The target is an RNA-binding protein from Eubacteriales, and the binder is a nanobody; both chains are numbered sequentially from their first residue.

Target sequence: MKQARCPQQQRKIQAGAAVKATQGHDRGRLYLVIERDADQVQLCDGAYRPVTKPKAKNIKHLVHVSDLIEASQLIADLNALSCEREKDIYIRRLLKQVAENEK

Starting nanobody, the first reference: QVQLVESGGGLVQAGGSLRLSCAASGSDISKSPIGWYRQAPGKQRELVAVILGGGLLLYADSVEGRSTISSDNAKNTVYLQLSSLKPEDTAVYYCNAVIPNPDNPYDSYDYWGQGTQVTVSS

This is the structural model for those sequences.
């Protein structure tokens, strides 16, 4: 179903959340929120959008899927990894948990 | 003040095993990303293994399948078991912890141990 985003879901869209795009040619693609500033977020999936090329989107074009990790912990984990390849592997593994935690 | 002290390095024949220890003091590291890096002469420092938030473990490709990282939170200590050692594993091994700033969640502090030498002879 192509249902529009709920406003309460937009409040859940924070760093460390998994989200799906609801608009554009990347519709349906799963991302990790790396950073949020007001209604804009930076998104990575560790593959299509690696940490070196995050995708910027407005939260109104996203739907919340799951809370994977707290923002402060995400930042500490990313800072503990010295190179972008390791960060991308980490992000892919976090997003893989979405399928394993399916309800 | 946070301190990390590595131990367990030494000279080992190829095919042997070592267990490295990183004892932390000055902060509880049970929730912090903590792990091991190594640097061989003339090379850049590289990740070996790390315990990340949420319990995720990450290993470098070069040691996957022959290394195990673990922790003993009661002793505030992290371990790296290396097996099937190769001469290319020769390096100084450093413990690293990343501790979030309690006053600013977008900031963190890096702490490094002094390093412990691992030398693998053929």
């Amino acid at each position: 179903m192509k249902q529009a985003r709920c406003p309460q879901q937009q409040r859940k869209i924070q760093a460390g959340a998994a989200v799906k795009a609801t608009q554009g040619h990347d519709r349906g693609r799963l991302y990790l929120v790396i950073e949020r500033d007001a209604d804009q977020v930076q998104l990575c999936d560790g593959a299509y959008r690696p940490v070196t090329k995050p995708k910027a989107k407005n939260i109104k074009h996203l739907v919340h899927v799951s809370d994977l990790i707290e923002a402060s912990q995400l930042i500490a984990d990313l800072n503990a990894l010295s190179c972008e390849r390791e960060k991308d592997i980490y992000i892919r593994r976090l997003l893989k948990q979405v399928a394993e935690n399916e309800k | 003040q946070v301190q990390l002290v590595e131990s367990g390095g030494g000279l080992v024949q190829a095919g042997g095993s070592l267990r490295l220890s990183c004892a932390a003091s000055g902060s509880d590291i049970s929730k912090s990303p903590i792990g091991w890096y190594r640097q061989a002469p003339g090379k850049q420092r590289e990740l070996v293994a790390v315990i990340l938030g949420g319990g995720l473990l990450l290993y470098a490709d070069s040691v996957e399948g022959r290394s195990t990282i673990s922790s003993d939170n009661a002793k505030n200590t992290v371990y790296l078991q290396l097996s099937s050692l190769k001469p290319e594993d020769t390096a100084v091994y450093y413990c690293n912890a990343v501790i979030p700033n309690p006053d600013n969640p977008y900031d963190s502090y890096d702490y490094w141990g002094q390093g412990t030498q691992v030398t693998v002879s053929s």

Nothing here was tested in an assay: the structures and every effect on binding are a model's predictions.

The interaction made by the K31L/P105S variant was predicted to lose strength against the reference. Binder residue 31 lies in CDR1, where Lys31 had only grazed the target's Gln73; residue 105 lies in CDR3, where Pro105 had rested against the target's Ser72. The model could not place either new side chain with confidence, so the contacts do not show which mutation did the harm. The reference was kept.

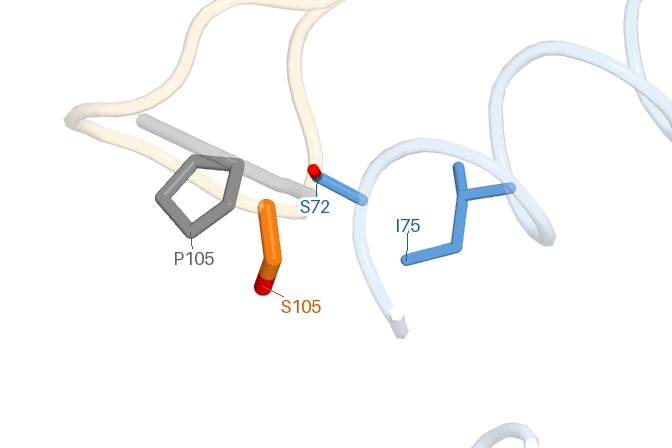
P105S in close-up, with the old side chain in gray, the new one in orange, and target residues Ser72 and Ile75 in blue. Throughout, dashed lines are the polar contacts of just the one model drawn; a bond that most other predictions lack is treated as absent in the text.

L57D/P105S likely made the nanobody, relative to the same reference, a looser binder, according to the model. In CDR2, the backbone of Leu57 had hydrogen-bonded to the target's Arg93, while Pro105 had again sat against Ser72. Neither replacement settled into a reliable position. An acidic side chain at 57 might have been expected to suit a basic arginine, but no such pairing was seen. The two effects remain unseparated, and the reference stood.

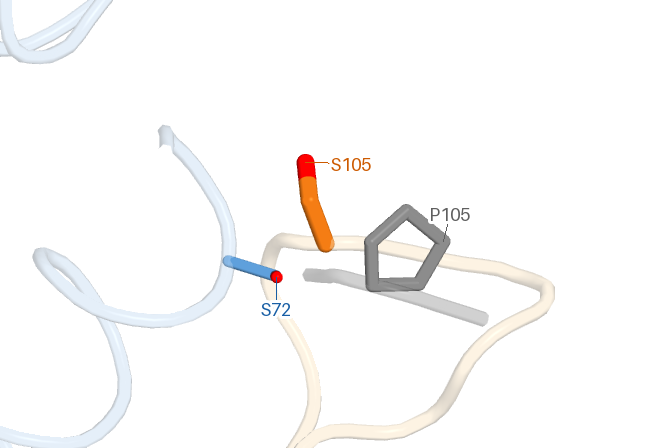
P105S in close-up beside the target's Ser72.

When introduced into this nanobody, G53L/P105S was predicted to impair binding to the target severely. Gly53, in CDR2, had used its backbone to hydrogen-bond to the target's Asp77; neither Leu53 nor Ser105 was placed with confidence. The predicted loss was larger than in the two earlier variants carrying P105S, which points towards G53L without proving its share. One possible reason is size: glycine has no side chain, and leucine adds considerable bulk. The reference did not change.

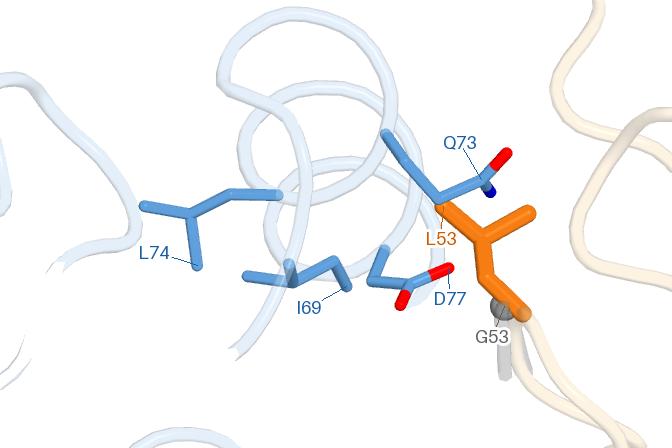
G53L in close-up, with the variant laid onto the earlier design's pose, near target residues Ile69, Gln73, Leu74 and Asp77.

What L58M/D107E did to binding, by the model's estimate, was strengthen it. Leu58, in CDR2, had touched only the target's Leu81. Met58 kept that contact and added Glu86, Ile89 and Tyr90, perhaps because its longer, unbranched side chain could cover more of the surface. The CDR3 mutation, D107E, preserved the negative charge at a position with no steady target contact before or after. The contacts therefore favor Met58 as the source of the gain, though the pair was never split. This variant became the reference.

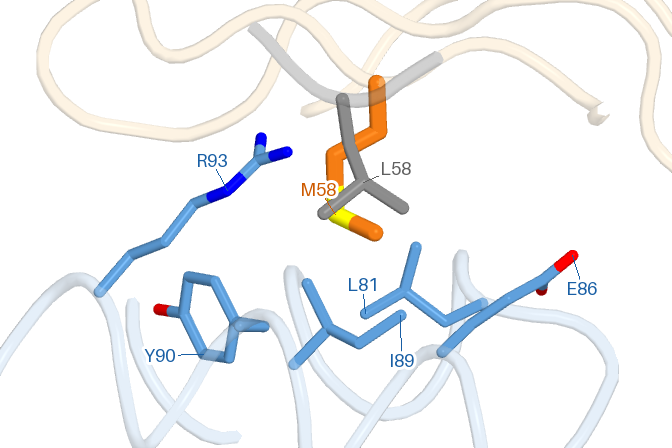
L58M in close-up, with target residues Leu81, Glu86, Ile89, Tyr90 and Arg93.

Introduced into this new reference, L52F/G54E was a predicted setback for binding. Both positions are in CDR2. Phe52 met the same target residues as Leu52 had: Asp77, Leu81 and Tyr90. Gly54 had only brushed Gln73, whereas Glu54 hydrogen-bonded to Tyr90 but also brought its negative charge close to that of Asp77. Repulsion between those charges may have contributed, and the neighboring Gly53 lost its backbone hydrogen bond to Asp77. A new contact between Val98 and Asn79 did not make up the difference. The reference was retained.

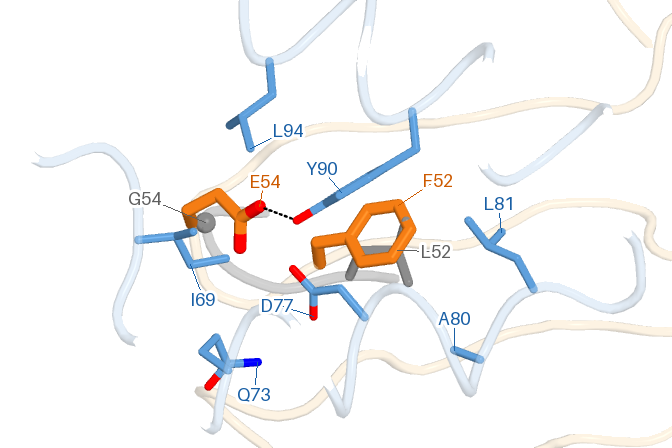
L52F and G54E in close-up, with target residues Ile69, Gln73, Asp77, Ala80, Leu81, Tyr90 and Leu94.

Honestly, the V98L/Y106H mutant looked like a large step backward in the predictions. Both residues belong to CDR3. Val98 had nestled against the target's Ala76 and Ala80. Tyr106 had covered Ala15, Glu35 and Ile75, while its side chain hydrogen-bonded to the backbone of Arg36. Neither Leu98 nor His106 could be positioned reliably. Leucine is bulkier than valine, and histidine is smaller than tyrosine, but the model does not reveal which change mattered more. The reference remained in place.

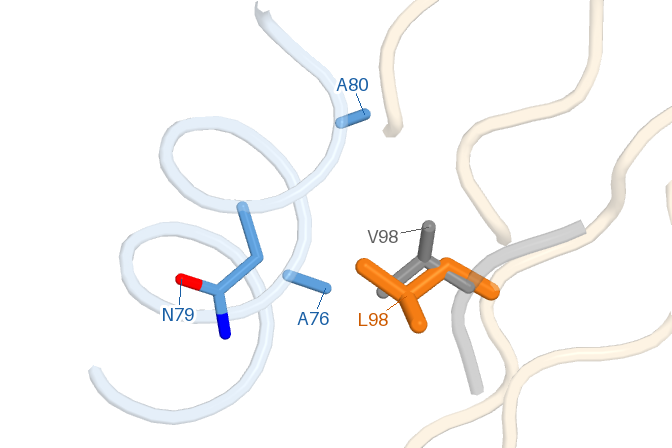
V98L in close-up, with target residues Ala76, Asn79 and Ala80.

The interaction made by the M58V/Y106P variant was predicted to lose strength against the reference. Val58 retained contact with Leu81 but gave up Glu86, Ile89 and Tyr90, as might be expected of a shorter side chain. Pro106 did little more than graze Asn79, losing tyrosine's broad contacts and its hydrogen bond to the Arg36 backbone. Elsewhere, Leu56 left Tyr90, Leu57 lost its backbone hydrogen bond to Arg93, and Pro105 left Ser72. With so much changed, the blame cannot be divided. The variant was set aside.

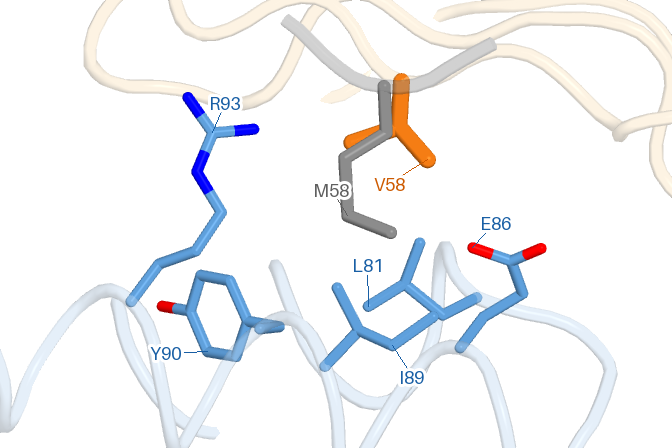
M58V in close-up, with target residues Leu81, Glu86, Ile89, Tyr90 and Arg93.

L57G/P105L likely made the nanobody, relative to the reference, a looser binder in the model's view. Gly57 no longer made the backbone hydrogen bond to Arg93 and only skimmed that residue. Leu105, by contrast, kept proline's contacts with Ala71 and Ser72. Two hydrogen bonds elsewhere also vanished: that of the Tyr37 side chain to the Ala80 backbone, and that of Ser108 to Asn79. The lost polar contacts fit the weaker prediction, but they cannot be assigned to one mutation. The reference was unchanged.

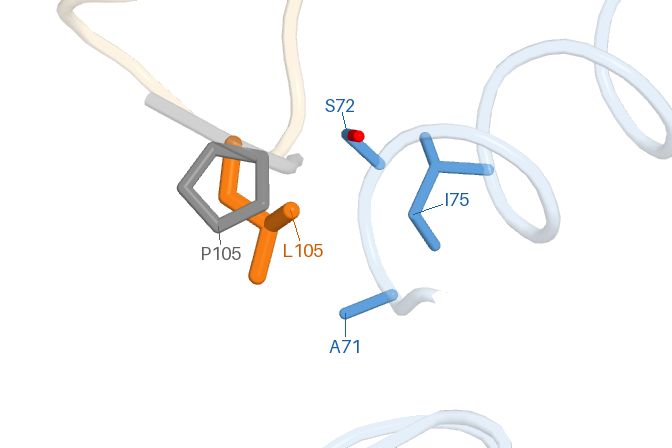
P105L in close-up, with target residues Ala71, Ser72 and Ile75.

When introduced into this nanobody, M58A/Y106Q was predicted to impair binding to the target severely. Met58 had spanned Leu81, Glu86, Ile89 and Tyr90, and Tyr106 had joined Ala15, Glu35, Ile75 and the Arg36 backbone. Neither replacement had a dependable position. Alanine is much shorter than methionine, and glutamine lacks tyrosine's aromatic ring, so both could plausibly leave surface uncovered. Their separate costs are unknown. The reference was kept.

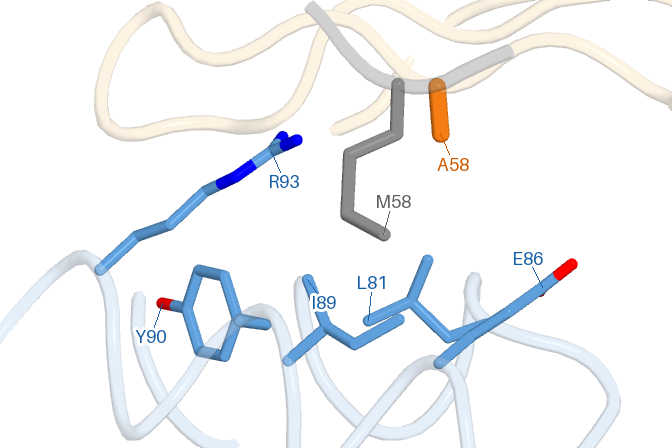
M58A in close-up, with target residues Leu81, Glu86, Ile89, Tyr90 and Arg93.

What P105T did to binding, according to the model, was strengthen it. This single mutation in CDR3 replaced Pro105, which had rested on the target's Ala71 and Ser72, with a threonine that kept only the Ala71 contact. The listed contacts thus do not explain the gain; if anything, they would suggest a small loss. Since nothing else was altered, the predicted benefit does belong to P105T. Thr105 was carried forward in the new reference.

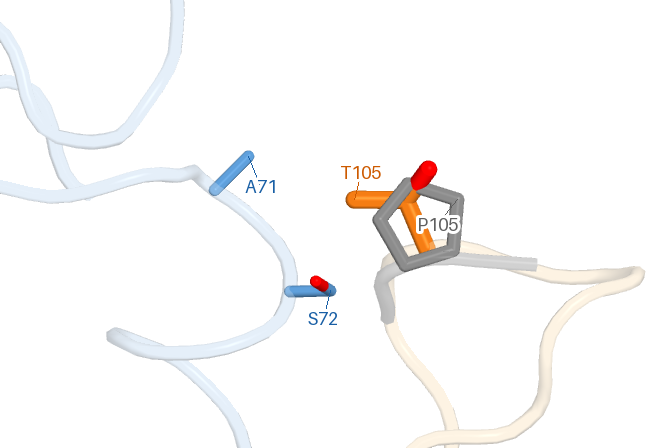
P105T in close-up, with target residues Ala71 and Ser72.

Introduced into this reference, G53I/V98N was a large predicted setback for binding. Ile53 preserved the backbone hydrogen bond to Asp77 and even gained contact with Gln73 and Asp77. Asn98, however, only skimmed Ala76, Asn79 and Ala80, perhaps because its polar side chain suits the alanines less well than valine. The whole pose also shifted: Pro33 left Asp77, while Tyr106 lost Glu35 and its hydrogen bond to the Arg36 backbone. Retaining one hydrogen bond was evidently not enough, but the two mutations cannot be judged apart. The reference stood.

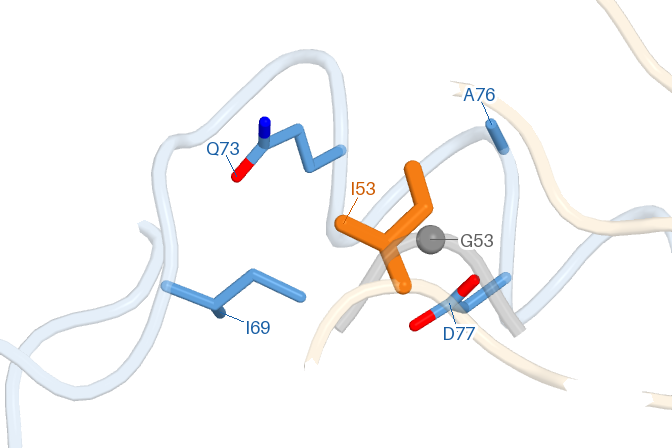
G53I in close-up, with target residues Ile69, Gln73, Ala76 and Asp77.

Honestly, the Y106P mutant looked like a step backward in the predictions. Here the mutation was made alone. Pro106 only grazed Ile75, losing Ala15, Glu35 and the side-chain hydrogen bond to the Arg36 backbone; Thr105 also came away from Ala71. Proline has neither the aromatic ring nor the hydroxyl of tyrosine, which probably accounts for much of the lost contact. This time the predicted weakening can be attributed to position 106. Tyr106 stayed in the reference.

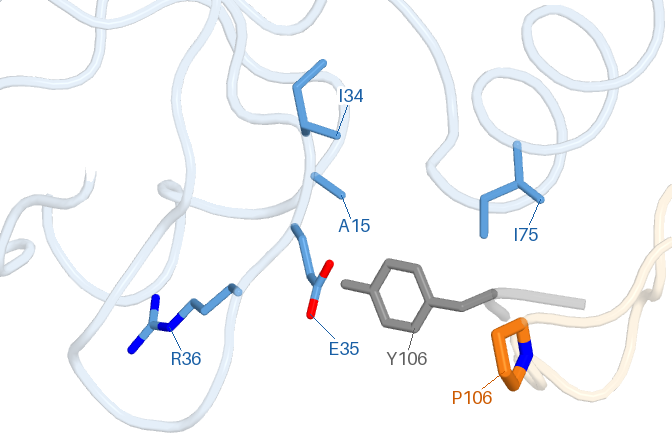
Y106P in close-up, with target residues Ala15, Ile34, Glu35, Arg36 and Ile75.

The interaction made by the L56M/D110T variant was predicted to gain strength over the reference. Leu56, in CDR2, had lain against the target's Tyr90 and Arg93; Met56 kept both and added Leu94, perhaps through its longer side chain. Residue 110, in CDR3, had no steady contact with the target as either aspartate or threonine. Met56 is therefore the likelier contributor, although a part for the lost negative charge at 110 cannot be excluded. Both mutations entered the new reference.

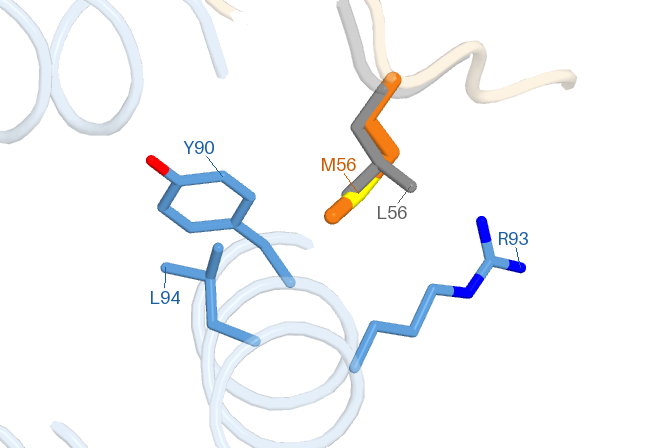
L56M in close-up, with target residues Tyr90, Arg93 and Leu94.

P33V likely made the nanobody, relative to the reference, neither tighter nor looser, as far as the model could tell. In CDR1, Val33 touched the same target residues as Pro33 had: Ala76, Asp77 and Ala80. Both side chains are compact and nonpolar, which fits the near-equal prediction. With no clear advantage, the mutation was not carried forward, and the reference kept Pro33.

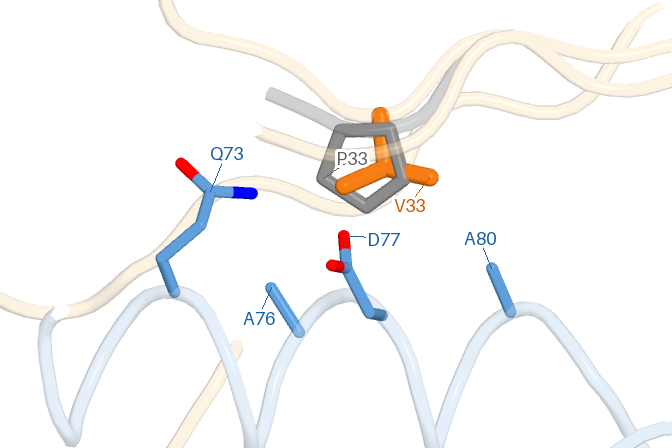
P33V in close-up, with target residues Gln73, Ala76, Asp77 and Ala80.

When introduced into this nanobody, L52V/G54L was predicted to improve binding to the target. Val52 held on to Asp77 and Tyr90 but released Leu81. Leu54 exchanged glycine's faint touch on Asp77 for light contacts with Leu68, Ile69, Leu94 and Gln97. Its nonpolar side chain may suit the leucines and isoleucine there, although these contacts were weak and the mutations were not tested apart. Both were adopted, giving a new reference.

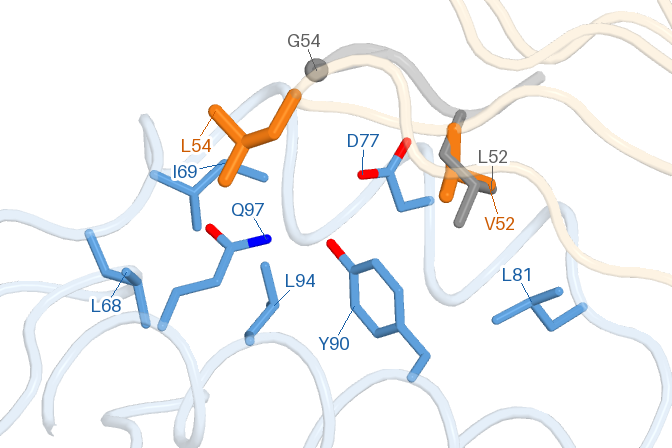
L52V and G54L in close-up, with target residues Leu68, Ile69, Asp77, Leu81, Tyr90, Leu94 and Gln97.

What V98P/Y106W did to binding, by the model's estimate, was weaken it greatly. Pro98 only grazed Ala76, where valine had also engaged Asn79 and Ala80. Trp106 stayed aromatic and kept Ile75, but lost Ala15, Glu35 and the hydrogen bond to the Arg36 backbone. Tyr37 also let go of Ser82, and Pro100 of Ala76; a new backbone hydrogen bond from Leu47 to Ser82 did not compensate. An aromatic ring at 106 was thus not sufficient in this pairing. The reference was retained.

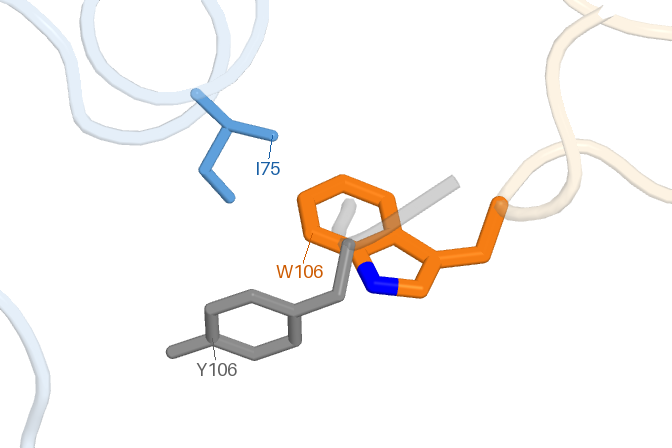
Y106W in close-up beside the target's Ile75, with the old binder laid onto the new pose.

Introduced into this reference, P33D/Y106F was a large predicted setback for binding. Asp33 still touched Ala76, Asp77 and Ala80, and its side chain gained hydrogen bonds to Gln73 and the Asp77 backbone, yet its negative charge sat near that of Asp77. Phe106 only skimmed Glu35 and Ile75; without tyrosine's hydroxyl, it could not keep the hydrogen bond to the Arg36 backbone. New contacts from Pro100, Thr105 and Ser108 did not rescue the prediction. The reference did not change.

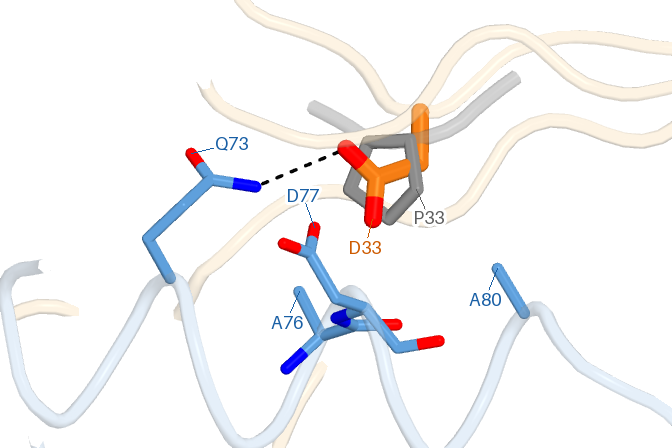
P33D in close-up, with target residues Gln73, Ala76, Asp77 and Ala80.

Honestly, the P33K/P100N mutant looked like a large step backward in the predictions. Lys33 hydrogen-bonded to Ser82 and the Ala80 backbone, but gave up Ala76 and Asp77. In CDR3, Asn100 only brushed Ala76, whereas Pro100 had rested on Ser72 and Ala76. The pose shifted, and Tyr37 lost its hydrogen bonds to the backbones of Ala80 and Ser82. Long, charged lysine may have been a poor substitute for compact proline, though P100N could share the blame. The reference was kept.

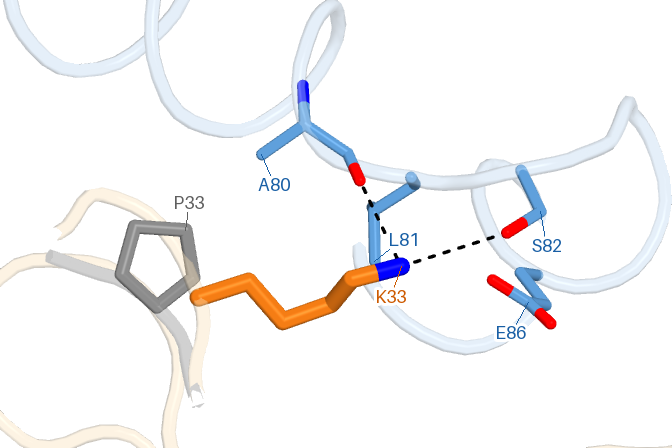
P33K in close-up, with target residues Ala80, Leu81, Ser82 and Glu86 and the old binder laid onto the new pose.

The best design overall was therefore the L52V/G54L variant, which also carried L56M, L58M, P105T, D107E and D110T. It was predicted to bind far better than the starting nanobody.

Final nanobody: QVQLVESGGGLVQAGGSLRLSCAASGSDISKSPIGWYRQAPGKQRELVAVIVGLGMLMYADSVEGRSTISSDNAKNTVYLQLSSLKPEDTAVYYCNAVIPNPDNTYESYTYWGQGTQVTVSS

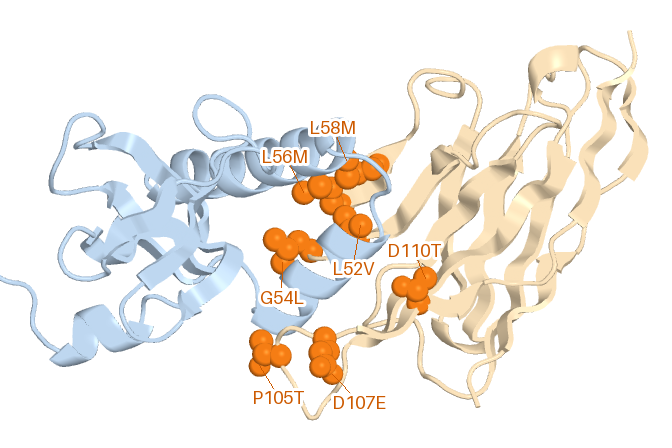
The whole final complex, with the target in pale blue, the binder in pale orange, and the side chains that differ from the start as orange spheres.

For this target, the predictions favor a nanobody that spreads nonpolar CDR2 side chains over the helix bearing Glu86, Tyr90 and Leu94, while CDR1 and CDR3 cover the helix running from Ala71 to Ala80. At binder position 58, methionine looked better than leucine, valine or alanine; at 56, methionine also looked favorable. Both inferences carry some doubt because other mutations came along. Valine at 52 and leucine at 54 worked as a pair, whereas glutamate at 54 risked repulsion from the target's Asp77. Glycine is the safer choice at 53, and keeping Leu57 preserves a backbone hydrogen bond to Arg93.

Position 33 favors a compact, nonpolar residue, with proline and valine nearly equivalent; both charged replacements came with large predicted losses, though never alone. Val98 suits the small pocket of contacts around Ala76, Asn79 and Ala80, and every replacement tried there, always in company, fared badly. Tyr106 deserves the most protection: it combines broad contact with a side-chain hydrogen bond to the Arg36 backbone, and no substitute kept both. Threonine is favored at 105, for reasons the contacts leave open. The unchanged Tyr37, Asp61 and Ser108 add polar anchors to the Ala80 and Ser82 backbones, Arg85 and Asn79, respectively, and are best left undisturbed.